The target is a CHAD domain-containing protein from Chloroflexota. Its site is a mostly helical surface where hydrophobic side chains are bordered by charged ones.

Target sequence: MSSPDLPAPATVRGVAPALIYNRMAAVRAYENILQNASLDQLHALRIEFKKLRYAVEFFREVLGEESREVIQGLKKVQDHLGDLNDARVACQLISEFLAGWELKQELLPLSERRSPKPVVDYLAAKHAERHHLMQTFPKTWEAFNSLQFRKSLANAIAVI

Starting 74-residue minibinder: MEEFRLDRDDKGLIEFFRAVFKFFEKVGPKSSDPKERKKSILKILDEVMEILDDDDDDDEIIKDIIDEIKELLQ

Here is the predicted structure of the unmutated complex.
Amino acid sequence: MSSPDLPAPATVRGVAPALIYNRMAAVRAYENILQNASLDQLHALRIEFKKLRYAVEFFREVLGEESREVIQGLKKVQDHLGDLNDARVACQLISEFLAGWELKQELLPLSERRSPKPVVDYLAAKHAERHHLMQTFPKTWEAFNSLQFRKSLANAIAVI
Amino acid sequence: MEEFRLDRDDKGLIEFFRAVFKFFEKVGPKSSDPKERKKSILKILDEVMEILDDDDDDDEIIKDIIDEIKELLQ
């Protein structure tokens, strides 16, 4: 048994359950709004999942073996939301590029002006991708929100 | 999309966090006084905060995690 003083490594290690469960609660708070979530709210949720995954990864050395399954489950949700955010950002950047397109073409001789159609087609594809990811996210969320995931998380933390 | 994603930067940040944790475990407390150990840990966390980039989204996430660790230690 170490001395009665509070040991520094155990103090840092000892905050891991509270930190991880606080991050889990922050993520789970989104359940109430998912049915009507905006793209901004889904991006905020992505950030909360990153915080939770980083918290788990930070203490990985002291967590139980089921932390691997926890990390895999978090990564699936993070990847889905990441792909959604990438499509969202792509839609925004392409739209901004198209907004300036006509002004730039007006500076060119008529024979040098180019159709925006290839870029418009790309925007349509990104919009469809964003929509598909929004439509499929509830299934990804339900896999995360499973009893099996909650048990794996609790078991990983219990060995601290 | 195979291009640069925020998720790709996660690996470097995760390894950084794990290195900080290993540093705490490996070095151990420099003092038997619990108040001095806590002060030393908080000072190291503040030093980590100073090297993070305010304009980087992943560094902002790390700052939030460090702030929460500091609050839980208090």

All structures and outcomes here are computed, with binding judged from predicted complexes rather than measured. At the start, binder helices 1 and 3 make most of the contacts, around target Y54 and F58. Every mutation is in the binder, and each candidate is built on the current lead, initially the starting design.

## Candidate 1

Which is predicted to bind more tightly, the L6I, F17R, I41V variant or the current lead?

Prediction: Neither; they look equivalent, so the lead stays. In helix 1, R17 still touches target F58 and adds salt bridges to target E57 and E61, but sits near the target's positive R60. Loop position 6 loses target R46, while V41 in helix 2 keeps target V12. The pose shifts and binder D10 leaves target Y54, so gains and losses may cancel.

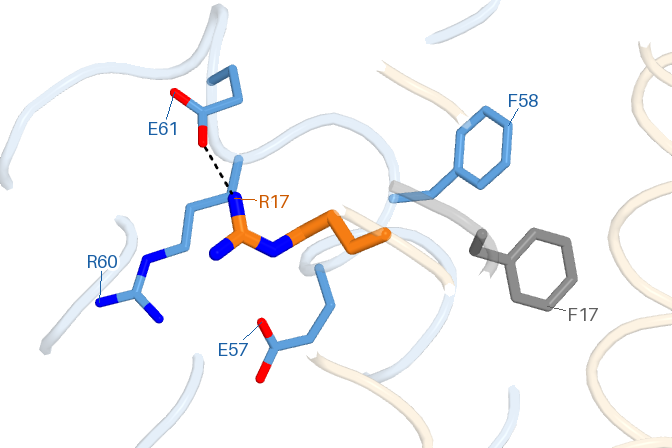
F17R with the old side chain gray, the new one orange, and target E57, F58, R60 and E61 blue. Dashes in these pictures mark polar contacts in a single prediction; the text goes by what most predictions agree on, which may be fewer bonds.

## Candidate 2

Do F21H, G28E and I62A make the modelled binder less effective?

Prediction: No, far more effective, and this becomes the lead. In helix 1, H21 keeps the phenylalanine's contacts with target F58, F59 and V62, and its polar ring hydrogen-bonds to that F58's backbone. E28 reaches target T11, where glycine had no steady partner, and A62 in helix 3 grazes target Y54. Any of the three could contribute.

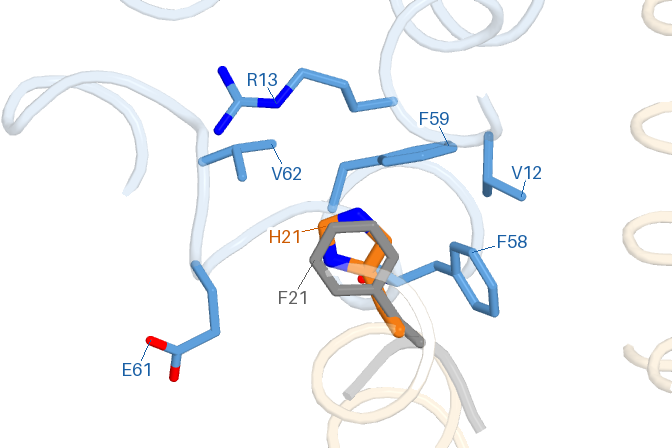
F21H beside target F58, F59 and V62.

## Candidate 3

Would you expect E28Q, I61L and A62S to compromise binding?

Prediction: Yes, severely. In the lead, E28 touches target T11, A62 brushes target Y54, and I61 in helix 3 nestles among target I47, K50, K51 and Y54. The variant cannot be placed reliably, so its contacts offer no explanation.

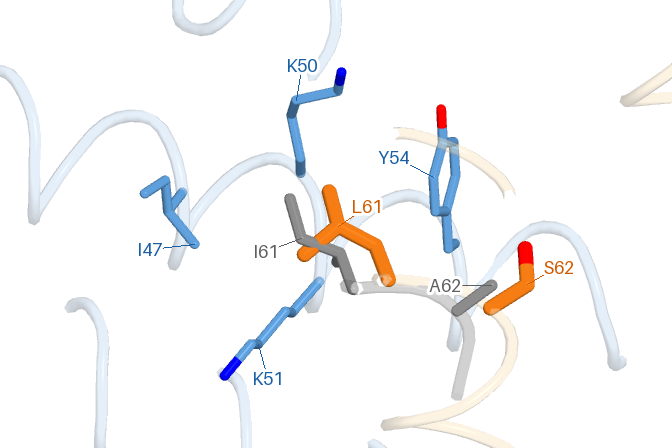
I61L and A62S with target I47, K50, K51 and Y54.

## Candidate 4

I66L: keep or toss, on predicted binding?

Prediction: Keep; binding improves, giving a new lead. Isoleucine at this helix 3 position only skims target F58, whereas leucine rests against it. Branching farther from the backbone probably helps it reach the ring. Binder D10 also regains a salt bridge with target R53.

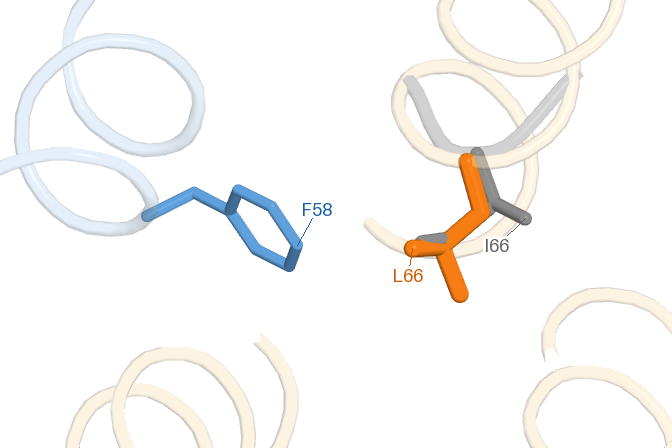
I66L next to target F58.

## Candidate 5

Compare the L13F, I65R, E68D variant with the current lead: which is modelled to bind more tightly?

Prediction: The lead, by far. Its L13 touches target Y54, its I65 lies against target R23, K51 and A55, and its E68 bonds to target N22 and R23. No dependable pose emerges for the variant. Arginine beside positive residues, a shorter acid and a bulkier ring are all possible causes.

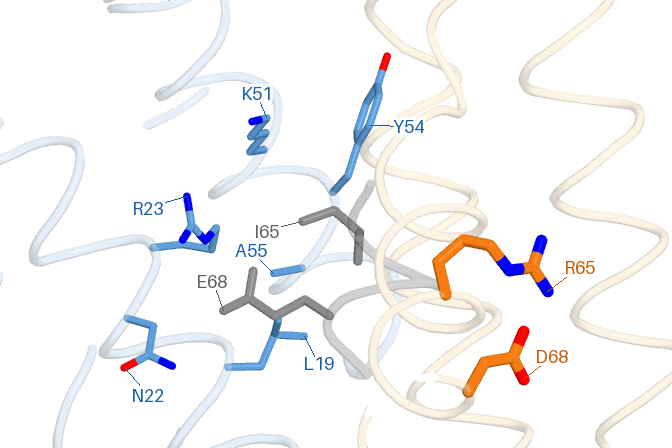
I65R and E68D, laid onto the earlier pose, near target N22, R23, K51 and A55.

## Candidate 6

Do L66E, E68R and L73N weaken predicted binding?

Prediction: Yes, greatly. The binder adopts a different pose, with E66 losing target F58. Position 68 trades target L19, N22 and R23 for target Y122, and position 73 trades target V12 and V15 for target W101 and R114. With two hydrophobic residues made polar and a charge reversed, helix 3 probably no longer matches its site.

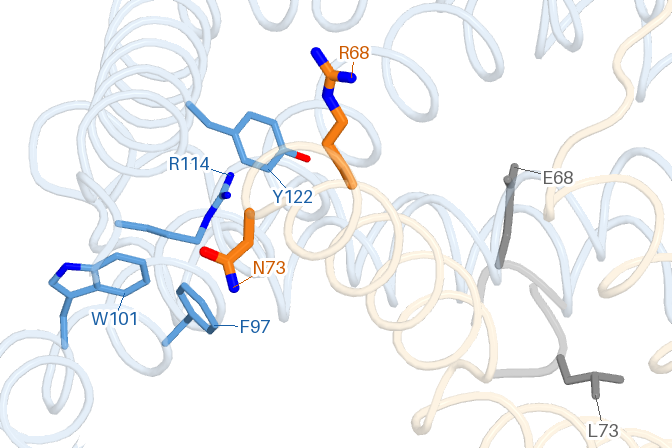
L73N and E68R near target W101, R114 and Y122, with the old binder laid onto the new pose.

## Candidate 7

Can you tell whether K26E, I41R and I65L compromise modelled binding?

Prediction: They do, badly. R41 keeps target V12 and hydrogen-bonds to the backbone of target A10. L65 keeps target A55 but exchanges target R23 and K51 for L19 and Y54. Position 26 has no steady partner either way. Binder R18 and K22 lose packing, though the contacts don't clearly explain so large a drop.

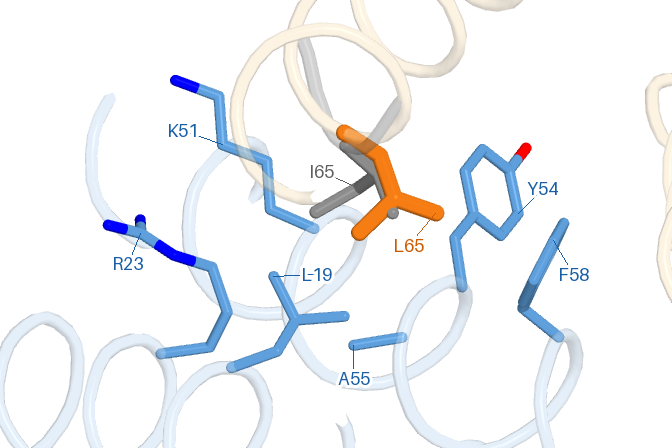
I65L among target L19, R23, K51, Y54 and A55.

## Candidate 8

D7S, F17K and E68H: keep or toss, on computed binding?

Prediction: Toss; binding worsens. K17 gives up packing against target Y54 and F58 to pair with target E57, close to the target's positive R60. H68 keeps the hydrogen bond to target N22 but loses the salt bridge to target R23, while S7 sheds only faint contacts. The pose shifts, and both lost packing and lost charge may matter.

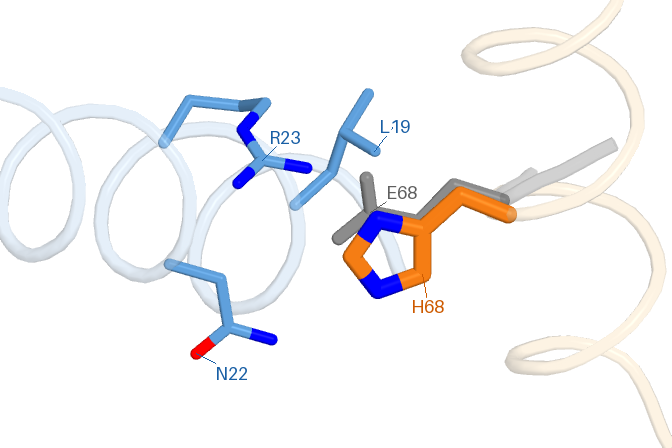
E68H facing target L19, N22 and R23.

## Candidate 9

Which has the tighter predicted binding, the I14V variant or the current lead?

Prediction: The lead does. Valine in helix 1 still touches target Y54 and E57, but it is one carbon smaller and probably fills the space less well. Binder D58 also loses contact with target Y54.

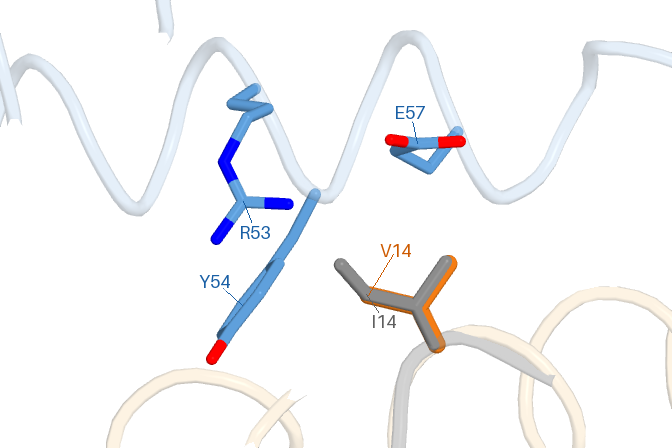
I14V beside target R53, Y54 and E57.

## Candidate 10

Do F17L, R18H and D57E render the modelled binder less effective?

Prediction: No, more effective, and all three carry forward. L17 preserves the packing against target Y54 and F58. H18 replaces a positive charge near target R60 with hydrogen bonds to target R60 and E61. In helix 3, the binder's longer E57 forms a salt bridge to target R46 that aspartate lacked. Better charge matching plausibly helps, though no mutation is isolated.

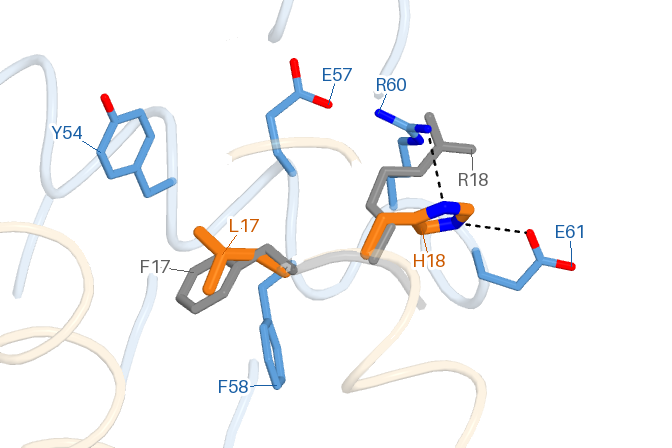
R18H and F17L with target Y54, F58, R60 and E61.

## Candidate 11

Is L13I expected to compromise binding?

Prediction: No, binding is about the same, and the lead stays. Both side chains reach target Y54 from helix 1, suggesting that either shape serves. Elsewhere, polar contacts are exchanged: binder D10 gains target R53, while binder E15 loses target R60.

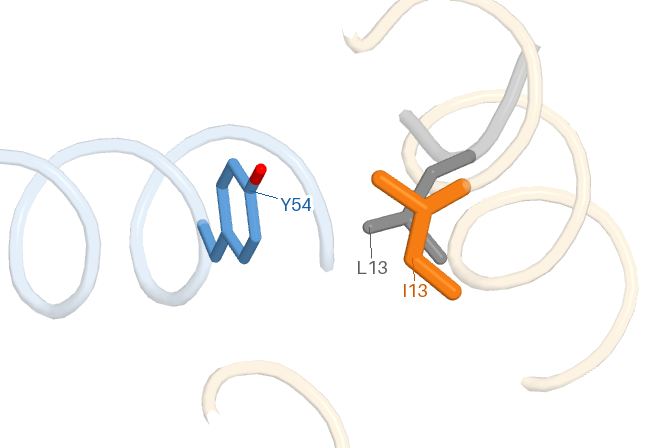
L13I against target Y54.

## Candidate 12

H18W: keep or toss, on predicted binding?

Prediction: Toss; binding worsens sharply. Tryptophan still leans on target R60 but makes neither of histidine's hydrogen bonds to target R60 and E61. This charged edge seems to suit a compact polar ring better than a large, mostly hydrophobic one.

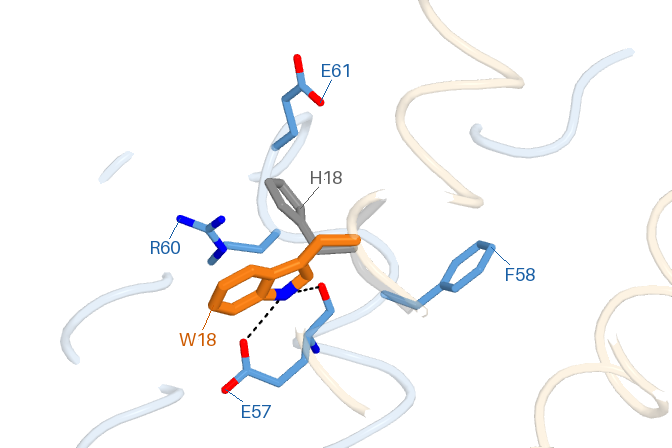
H18W near target R60 and E61.

## Candidate 13

Compare the D58N variant with the current lead: which is computed to bind more tightly?

Prediction: Neither, so the lead is unchanged. In helix 3, the salt bridge to target K50 gives way to hydrogen bonds with target K50 and Y54. Binder E57 now pairs with that lysine, which may make up for the missing charge.

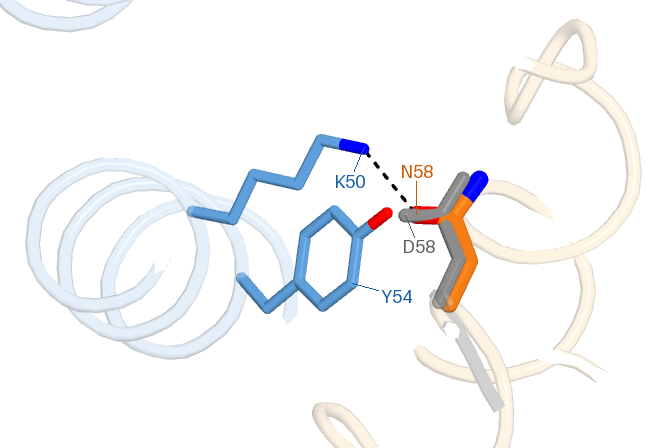
D58N with target K50 and Y54.

## Candidate 14

Do D10T, E57Q and L73R reduce predicted binding?

Prediction: Yes, drastically. In the lead, D10 hydrogen-bonds to target Y54 and Q78, binder E57 pairs with target R46, and L73 covers target V12 and V15. Removing two acids and placing a charge against valines could each hurt, but the variant's placement is too uncertain to tell.

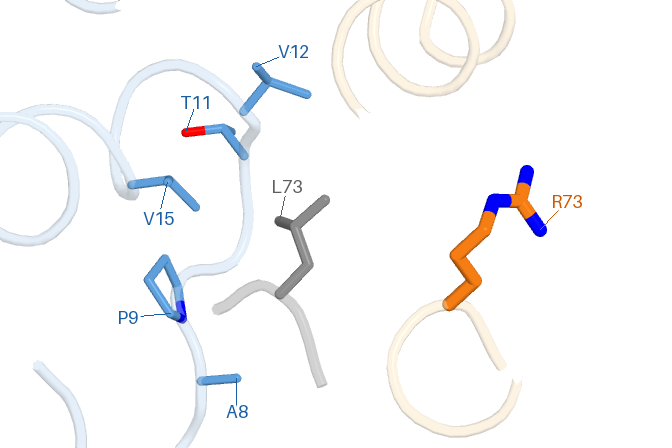
L73R, laid onto the earlier pose, near target V12 and V15.

## Candidate 15

Would you expect H18N, F24H and D58G to compromise binding?

Prediction: Yes, by a wide margin. N18 loses target R60 and E61, position 24 in helix 1 moves from target V12 to target A8 and P9, and G58 has no side chain to pair with target K50. The pose shifts and binder D10 loses its hydrogen bonds, perhaps because several supports go at once.

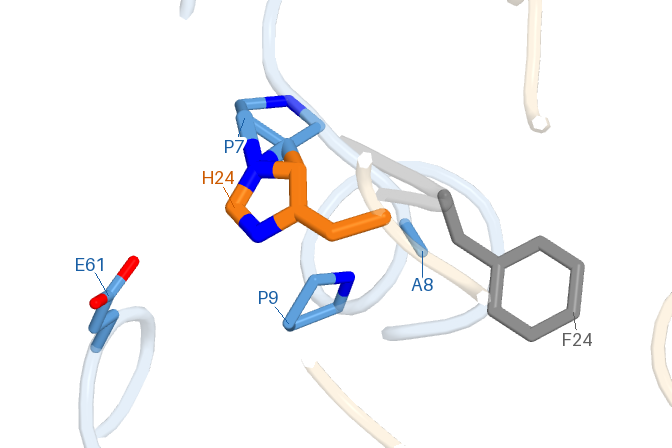
F24H near target A8 and P9, with the old binder laid onto the new pose.

## Candidate 16

I61W: keep or toss, on modelled binding?

Prediction: Toss; binding weakens. Tryptophan retains target I47, K50 and K51 but loses target Y54, and binder E57 parts from target R46. The bulky ring probably fits less well, and new contacts near the binder's N-terminus do not make up the difference.

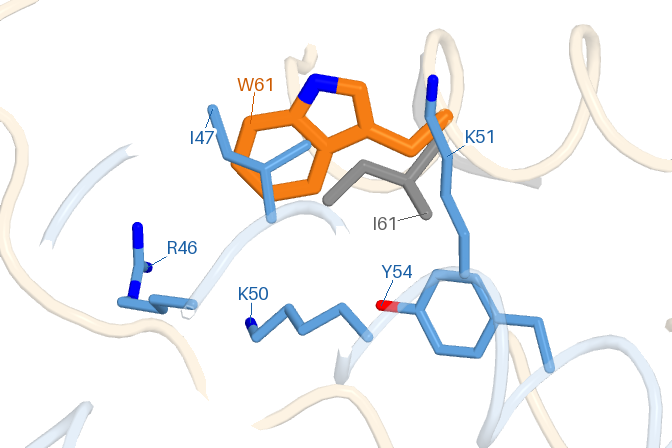
I61W among target I47, K50, K51 and Y54.

## Candidate 17

Which is predicted to hold the target more tightly, the H21F variant or the current lead?

Prediction: They look equivalent, so H21 stays. Phenylalanine loses the backbone hydrogen bond to target F58 but keeps the packing and adds target V12 and R13. This hints that candidate 2 owes more to G28E or I62A, although the surrounding design has since changed.

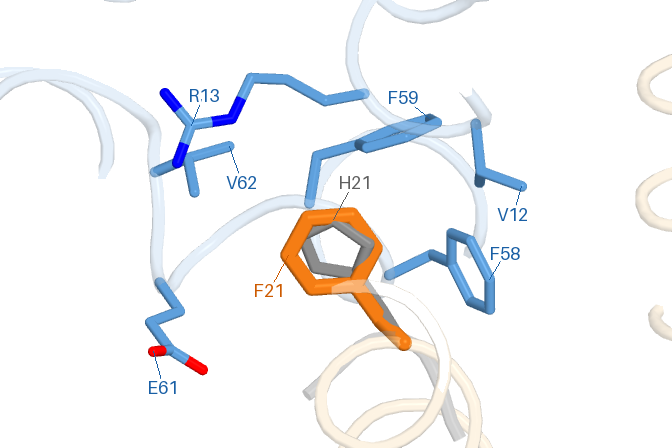
H21F with target V12, R13, F58, F59 and V62.

## Candidate 18

Do I14A, H18E and E57Y make the modelled binder less effective?

Prediction: Yes, far less. The small A14 loses target Y54 and E57, and E18 loses target R60 and E61. Binder Y57 rests on target I47 instead of pairing with target R46. The pose shifts, possibly because helix 1 loses both packing and hydrogen bonds.

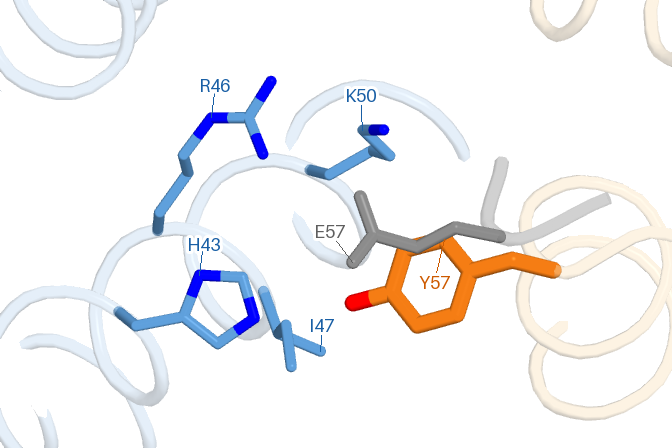
E57Y near target H43, R46, I47 and K50.

## Candidate 19

Can you tell whether K22R, E68L and L72I compromise computed binding?

Prediction: Binding is intact but no better, so the lead stays. R22 forms a salt bridge with target E61, which lysine only touches. L68 gives up the polar bonds to target N22 and R23 yet lies against target L19 and R23. I72 keeps target V15, A18 and L19, swapping target M1 for P9. Packing and the new salt bridge may offset the lost bonds.

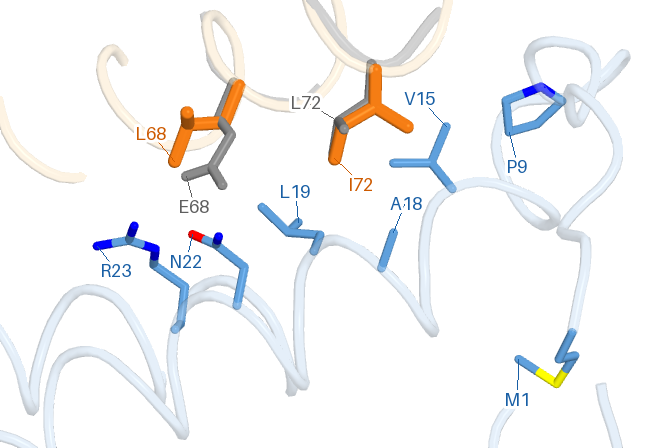
L72I and E68L with target V15, A18, L19, N22 and R23.

## What this target wants

The best design is candidate 10, predicted to bind far better than the start, with a confidently modelled interface. It carries F17L, R18H, F21H, G28E, D57E, I62A and I66L.

Final sequence: MEEFRLDRDDKGLIEFLHAVHKFFEKVEPKSSDPKERKKSILKILDEVMEILDDDDEDDEIAKDILDEIKELLQ

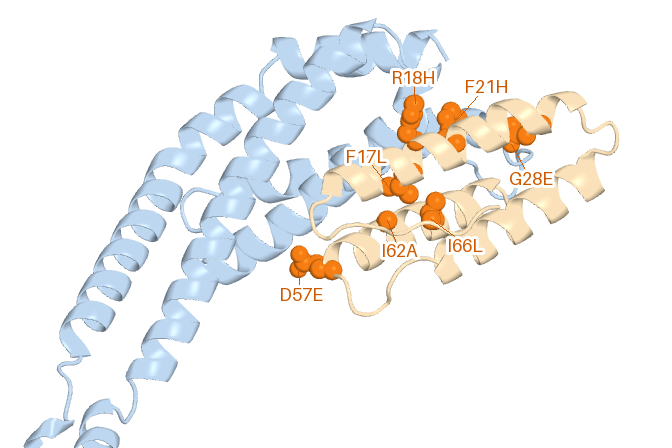
The final complex, with the target pale blue, the binder pale orange and side chains that differ from the start as orange spheres.

The predictions favor a closely fitted hydrophobic center over target Y54 and F58, supplied by binder positions 13, 14, 17, 21, 61 and 66. Single mutations favor isoleucine over valine at 14, isoleucine over tryptophan at 61, and leucine over isoleucine at 66. Position 13 accepts leucine or isoleucine, and 21 histidine or phenylalanine. Binder F24, I41, I65, I69, L72 and L73 extend this surface across target V12, V15 and L19.

At the edges, the favored design uses polar partners: binder H18 for target R60 and E61, D10 for target Y54 and Q78, and binder E57 for target R46. Binder E28 and A62 are worth retaining, though their separate effects are unknown. Some salt bridges appear replaceable, since position 58 accepts asparagine and 68 accepts leucine alongside other mutations.

The predictions argue against tryptophan at 18 or 61 and against shrinking 14. Charged or polar residues at 65, 66 and 73 also look risky, though that evidence comes only from combined mutations.